A nanobody against a hemerythrin domain protein

The starting design is a nanobody (VHH) with this sequence: QVQLVESGGGMVQPGGSLRLSCAASGFTFSIFFSSWVRRAPGKGPEWVSYIWEGSGTTDYADSVKGRFTISRDNAKNTLYLQMNSLKPEDTALYYCARLLAVGPGKLKTIWGQGTQVTVSS

Its target is a hemerythrin HHE cation binding domain protein from Rhodocyclales: MKRHPHLVRLSREHHAALRLGRHLLAGGAAAELRAEHVALVTHFAEEERELAPLLETGGHGALAARLRAEHAHLRSLFATAADGVREAAAGQALIDHVRFEERELFPAIETLFEEVLP

Structure prediction before any mutation:
Amino acid sequence: MKRHPHLVRLSREHHAALRLGRHLLAGGAAAELRAEHVALVTHFAEEERELAPLLETGGHGALAARLRAEHAHLRSLFATAADGVREAAAGQALIDHVRFEERELFPAIETLFEEVLP
Amino acid sequence: QVQLVESGGGMVQPGGSLRLSCAASGFTFSIFFSSWVRRAPGKGPEWVSYIWEGSGTTDYADSVKGRFTISRDNAKNTLYLQMNSLKPEDTALYYCARLLAVGPGKLKTIWGQGTQVTVSS
């Protein structure tokens, strides 16, 4: 099953996020989180700017709301995990969020593209 | 109803340039995502480039990176593909595809009829 090219790029960024999430679960990854922080929040902002309006217009408003809420939660968790506090909680939330996107969000987006070629 | 009309194809020598256009007409509320897809002789469809209309984020297939540029003119509802340094391998029927809001809670991908690009000596 071939994923839409734009979602393929986001999924590749999710591999790095999952790696960071596992390292946060193990602890001692605060410096790694600080180094990745700009890329992560840029990724979140891009999804909110591009995918959320598409989901809202396409009748998936609940998924858009969940996307925004989980991003806000992760930003809050990263603020303390960047100082080494509650890294495991941040790691688990990041992993769960990536799974939500891959398993629920992206399939909904793919149905909205409906790319039936000539 | 919305229609897409491609233009700008033709025959060109290797190393040449062409600019494809895809004009949208009819009533549209918003365009979310636009792309170019090509179909070479005897091959299946190949995604070439896309642009997210809101953010302006673009991407390209590896085979065209650095040579092709996707863009749009919002005032004219027109999508472009600037193709430079053309190669025989770029010979294909090029389609534009645009994801539009066509009603409340309703999105639809609209395809053009395609424009032929032929790169040969």

Numbering runs sequentially along each chain, with no antibody scheme. The binder's CDR loops lie across a helical patch, where its F32, W52 and L107 surround target L54, and its F33 and L99 meet target F113. Binder S55 and T57 hydrogen-bond to target E50, while the framework rests against target P5 and the tail from V116 to P118.

All structures and binding effects here come from computer modelling and are not measured. Each round makes substitutions in the parent sequence, the best binder so far.

Round 1. Q: What happens with W to I at position 52 and L to N at position 107? A: Predicted affinity falls sharply, and the parent sequence stays. In the parent, W52 touches target H6, E50, L51, L54 and F113, and binder L107 touches target L54, T57, G58 and L112. The variant cannot be placed reliably, but a smaller side chain and a polar one probably cover this largely nonpolar surface poorly.

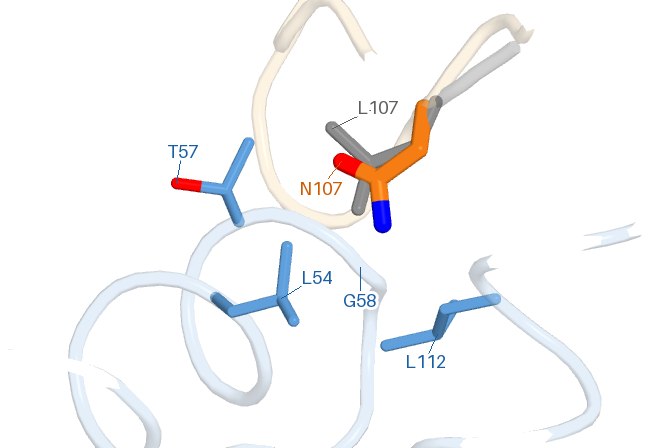
L to N at position 107, overlaid on the parent's pose by target L54, T57, G58 and L112, with the old side chain gray, the new orange and the target blue. In every panel, a dashed line is a polar contact in that particular model; some don't hold up in repeat predictions, and the text doesn't count them.

Round 2. Q: How about F to L at position 32 with G to K at position 105? A: Computed binding goes down, so neither is kept. Binder F32 lies on target P53, L54 and T57, whereas G105 only grazes target T57 and G58. Losing the ring may matter, though the variant's pose is too uncertain to tell.

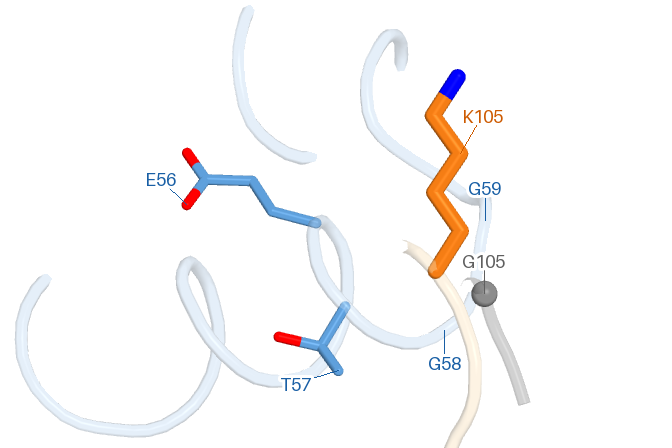
G to K at position 105, beside target E56 to G59.

Round 3. Q: What follows from G to A at position 54 and L to V at position 107? A: The pair is predicted to stabilize the complex and enters the parent sequence. Where glycine has no steady contact, the backbone of binder A54 hydrogen-bonds to target R49. The shorter V107 gives up target G58 but keeps L54, T57 and L112. Alanine may steady the loop, although either substitution could supply the gain.

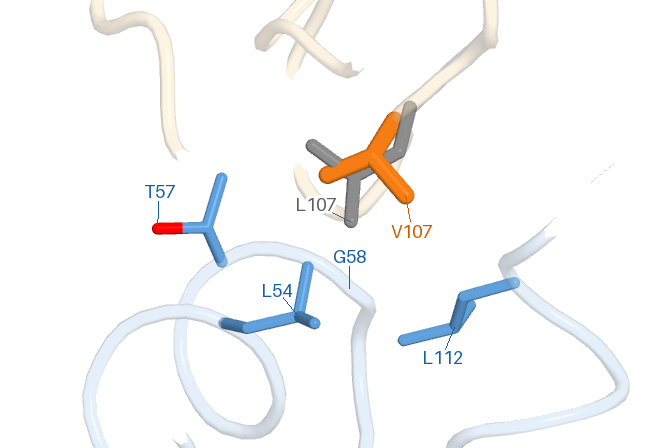
L to V at position 107, with target L54, T57, G58 and L112.

Round 4. Q: What do W to N at position 52 and L to F at position 99 do? A: They are predicted to be strongly deleterious and are dropped. The parent's W52 and L99 both contact target L54 and F113. No dependable pose emerges; asparagine may leave that patch uncovered, or phenylalanine may crowd it.

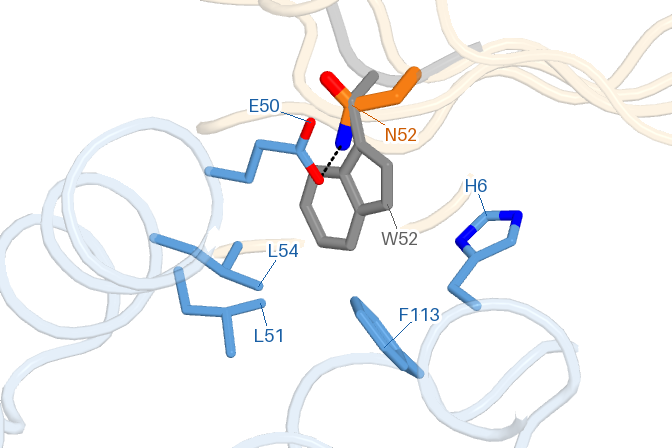
W to N at position 52, among target H6, E50, L51, L54 and F113.

Round 5. Q: How does F to L at position 32 fare with S to T at position 55? A: The variant is predicted to bind worse and is set aside. Binder L32 reaches only target T57, losing P53 and L54. Binder T55 keeps the hydrogen bond to target E50 and adds contact with R49. Elsewhere, binder A54 loses its bond to target R49, and V107 leaves target L54. Thinner coverage of the helix is a plausible cause.

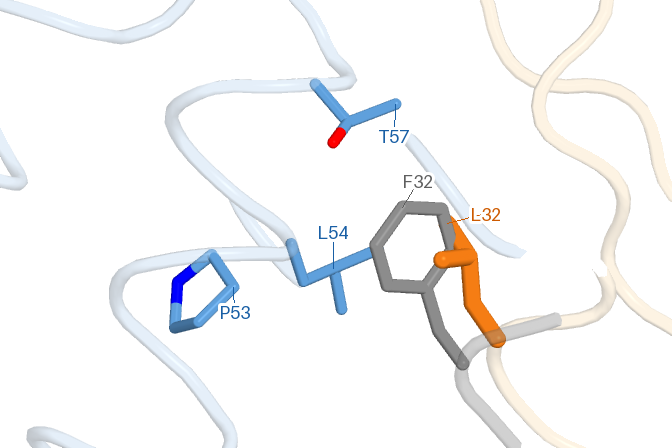
F to L at position 32, facing target P53, L54 and T57.

Round 6. Q: What comes of T to R at position 57 and V to L at position 107? A: Predicted affinity falls, leaving the parent unchanged. Binder R57 trades a hydrogen bond to target E50 for salt bridges with E46 and E50, but sits near the positive target R9. Binder L107 regains target G58. Repulsion may offset the salt bridges, or valine may simply fit better.

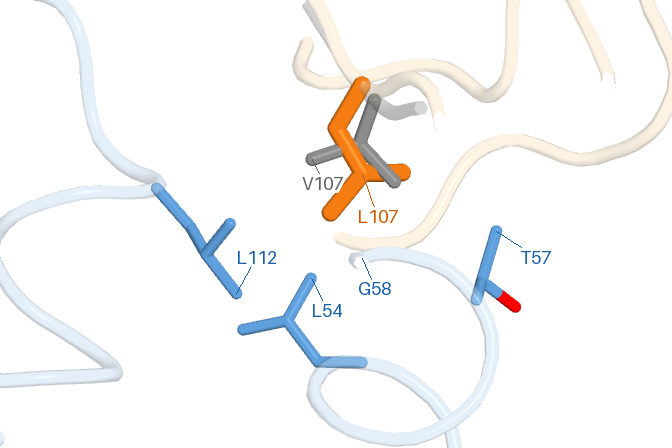
V to L at position 107, with target L54, T57, G58 and L112.

Round 7. Q: And W to H at position 52 with V to N at position 107? A: Computed binding goes far down, and both are discarded. The variant has no trustworthy pose. Both parent residues touch target leucines, including L54, which the more polar replacements probably suit less well.

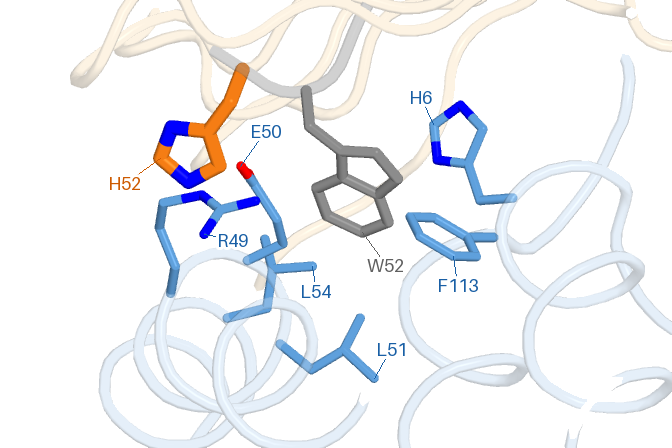
W to H at position 52, near target H6, E50, L51, L54 and F113.

Round 8. Q: What is the effect of F to N at position 32 and F to W at position 33? A: They are predicted to destabilize the complex greatly, so the parent stands. Its F32 covers target P53, L54 and T57, and its F33 meets target H6 and F113. The new contacts are uncertain; lost nonpolar surface at 32 and added bulk at 33 are both possible causes.

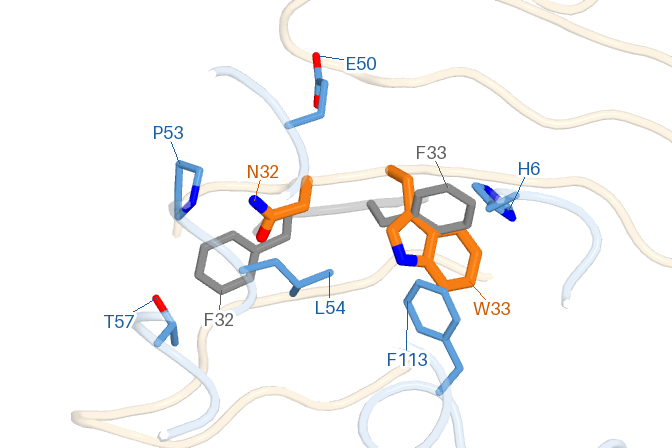
F to N at position 32 and F to W at position 33, with target H6, P53, L54, T57 and F113.

Round 9. Q: What about S to T at position 55 with G to N at position 105? A: Predicted affinity rises, and both are carried forward. Binder T55 retains serine's hydrogen bond to target E50 and, one methyl group larger, also touches R49. Where glycine only brushes the target, N105 rests on target G59 and forms a backbone-to-backbone hydrogen bond with target T57. Their contributions cannot be separated.

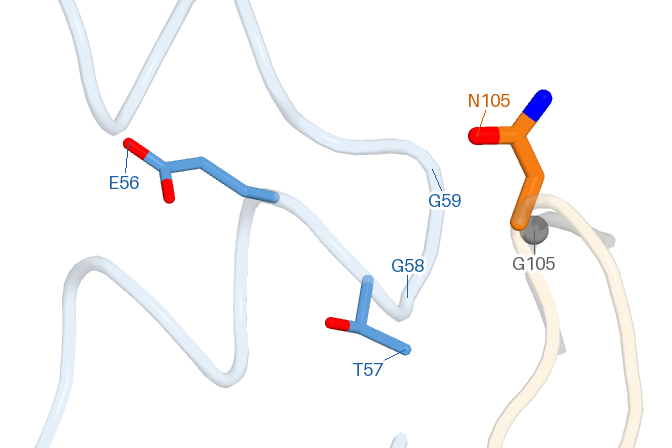
G to N at position 105, beside target E56 to G59.

Round 10. Q: How do F to R at position 32 and F to Y at position 33 compare with the parent? A: The variant is predicted to bind much worse and is dropped. Binder Y33 keeps target H4 and F113 and adds a hydrogen bond to H4, but R32 hardly reaches the helix. Binder W52 also loses target F113, and V107 loses target L54. New polar contacts, including a salt bridge from binder D59 to target R9, apparently cannot replace that packing.

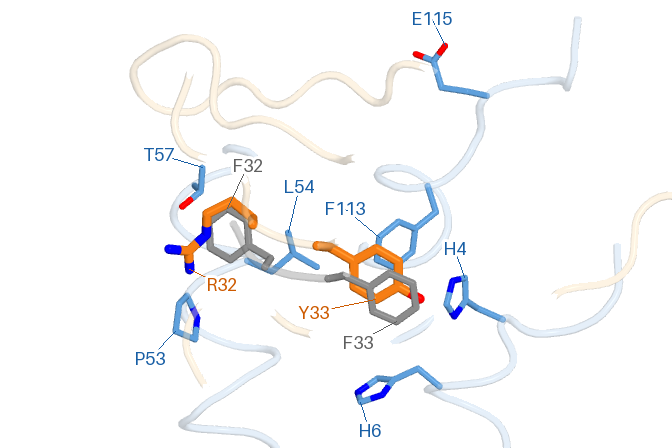
F to R at position 32 and F to Y at position 33, with target H4, P53, L54, T57 and F113.

Round 11. Q: What results from F to W at position 32 and T to I at position 57? A: Predicted affinity falls steeply, and neither is kept. Binder W32 touches the same three target residues as phenylalanine. Binder I57 contacts target E46 but lacks the hydroxyl that bonds to E50. That loss or the larger ring may contribute, but the contacts do not explain so large a fall.

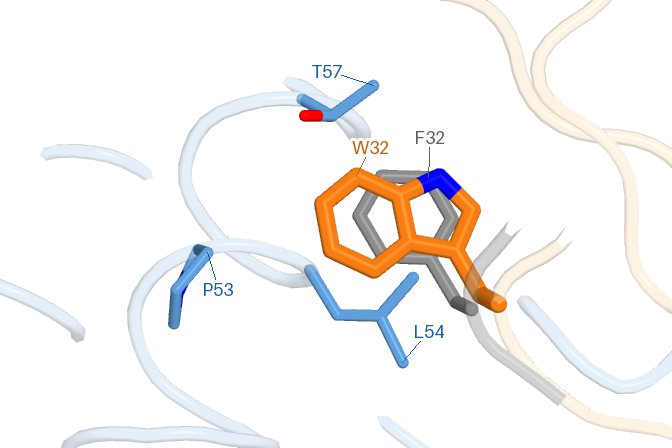
F to W at position 32, facing target P53, L54 and T57.

Round 12. Q: What happens with A to S at position 54 and T to K at position 57? A: The pair is predicted to be about neutral, and the parent stays. Binder S54 keeps the backbone bond to target R49 and adds another hydrogen bond to it. Binder K57 exchanges the bond to target E50 for a salt bridge with E46 and contact with R9. Binder F33 and W52 lose target H4 and H6 respectively, perhaps cancelling any gain.

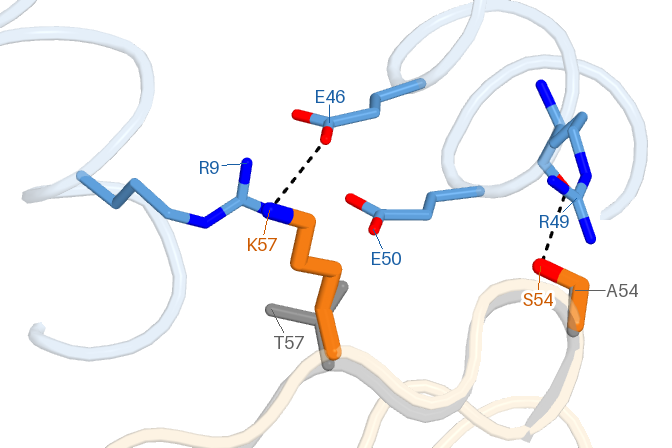
A to S at position 54 and T to K at position 57, with target R9, E46, R49 and E50.

Round 13. Q: How about F to L at position 32 with W to L at position 52? A: Computed binding goes down sharply, so both are rejected. In the parent, both rings press on target L54, with W52 also reaching target H6, E50, L51 and F113. The variant finds no reliable pose, and the result suggests that nonpolar character alone is not enough.

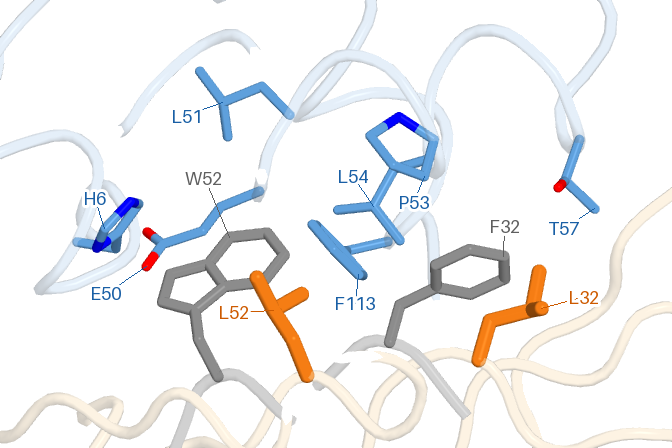
F to L at position 32 and W to L at position 52, with target H6, E50, P53, L54 and F113.

Round 14. Q: What do F to Q at position 32 and V to I at position 107 do? A: They are predicted to be highly deleterious and are not retained. Binder Q32 merely skims the helix that phenylalanine covers, and I107 swaps target L112 for G58. Target E50 gains a hydrogen bond from binder W52 but loses packing from T55. Reduced nonpolar contact is the likely cost.

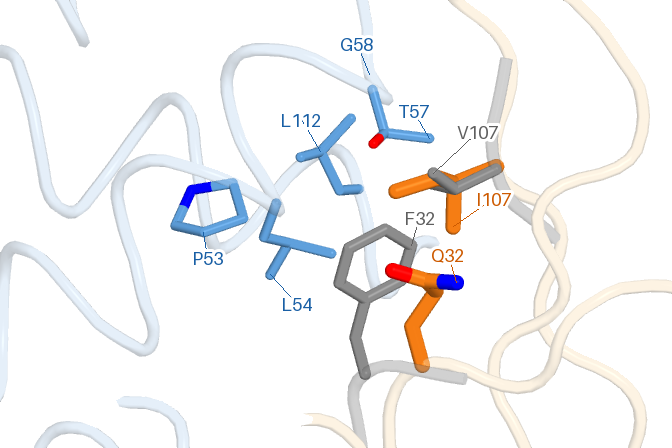
F to Q at position 32 and V to I at position 107, with target P53, L54, T57, G58 and L112.

Round 15. Q: What does T to K at position 55 do alone? A: It is predicted to destabilize the complex, so threonine stays. Binder K55 bonds to target E50 through its backbone but no longer packs against it, and brings a positive charge close to target R49. Repulsion and the missing hydroxyl are reasonable explanations.

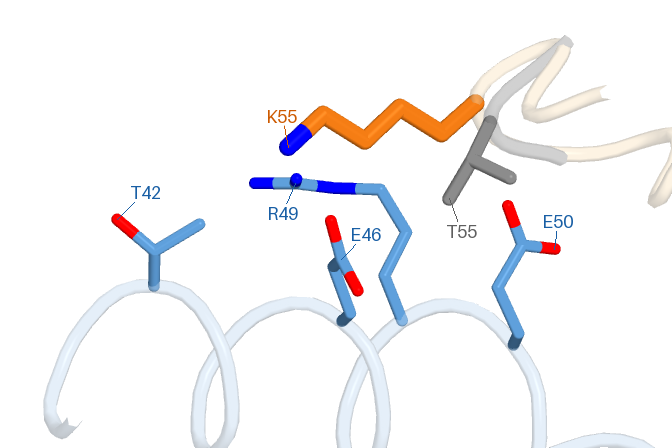
T to K at position 55, near target T42, E46, R49 and E50.

Round 16. Q: What does F to I at position 33 do alone? A: It is predicted to be beneficial and joins the parent sequence. Binder I33 keeps target F113 and touches H6 in place of H4. Binder W52 now hydrogen-bonds to the backbone of target H6 instead of packing against that residue, and binder T57 gains target R9. The smaller, branched side chain may let its neighbors settle better.

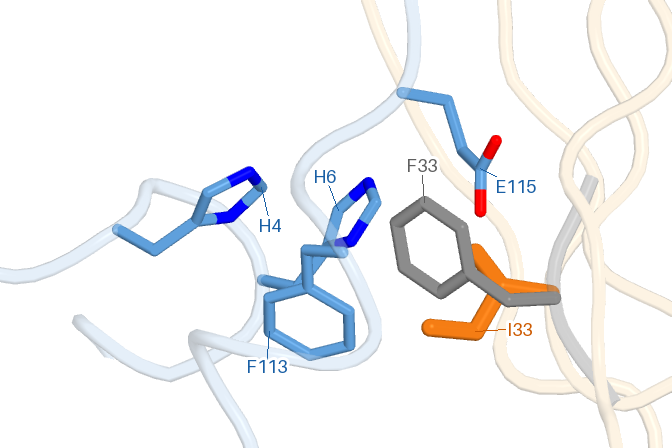
F to I at position 33, with target H4, H6, F113 and E115.

Round 17. Q: How does T to R at position 55 fare? A: The variant is predicted to bind worse and is dropped. Binder R55 still touches target R49 and E50 but loses the hydrogen bond to E50. Binder A54 loses its bond to target R49, and binder T57 leaves target R9. As with lysine, positive charge beside R49 appears unfavorable.

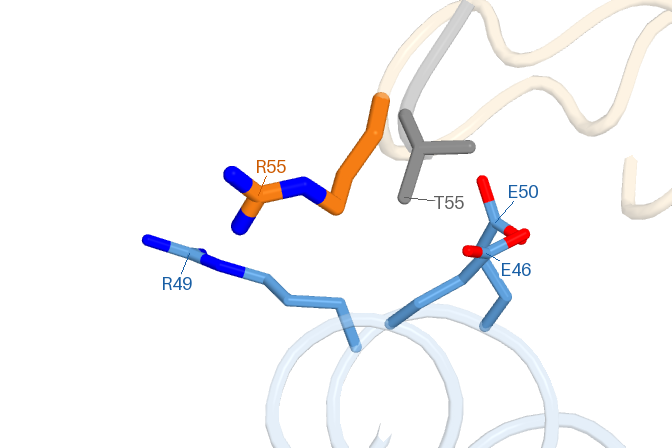
T to R at position 55, near target E46, R49 and E50.

Round 18. Q: What follows from D to E at position 59 and N to Q at position 105? A: Computed binding is about level, and the parent stays. The longer binder E59 makes fuller contact with target R9, while Q105 rests on target G59 as asparagine does. The extra length seems to matter little.

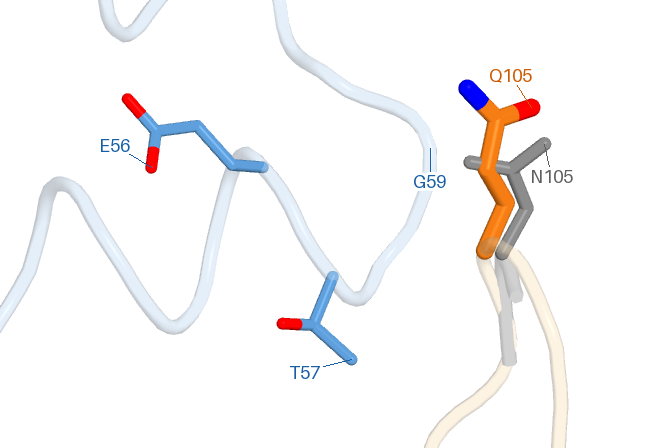
N to Q at position 105, beside target E56, T57 and G59.

The best design overall comes from round 16: QVQLVESGGGMVQPGGSLRLSCAASGFTFSIFISSWVRRAPGKGPEWVSYIWEATGTTDYADSVKGRFTISRDNAKNTLYLQMNSLKPEDTALYYCARLLAVGPNKVKTIWGQGTQVTVSS

It carries I33, A54, T55, N105 and V107, has a confidently modelled interface, and is predicted to bind far better than the start.

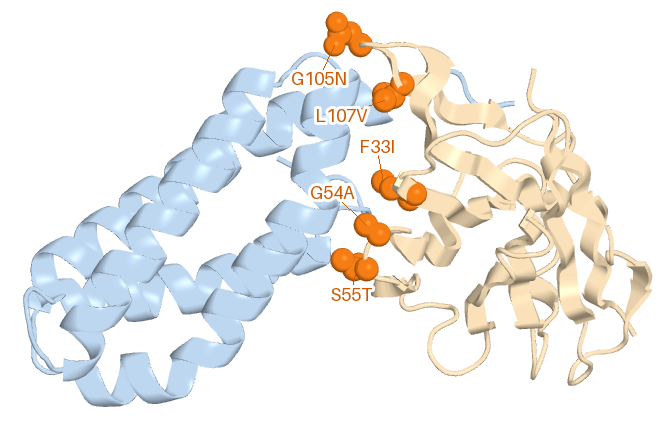
The final complex, with the target pale blue, the binder pale orange and side chains that differ from the start as orange spheres.

The predictions favor a nonpolar core around target L54 and F113, made of binder F32, I33, W52, L99 and a compact V107. Every variant replacing F32 or W52 has lower predicted affinity, although each also carries a second substitution. Only isoleucine at 33 is shown to improve computed binding by itself. Framework contacts with the target's tail persist but are untested.

Around that core, the predictions favor a small residue at binder 54 with its backbone bonded to target R49, threonines at 55 and 57 bonded to target E50, and an amide side chain at 105 against target G59. Lysine at 57 is tolerated alongside serine at 54. They argue against positive charge at binder 55, polar replacements at 32, 52 or 107, and giving up core packing for extra hydrogen bonds or salt bridges.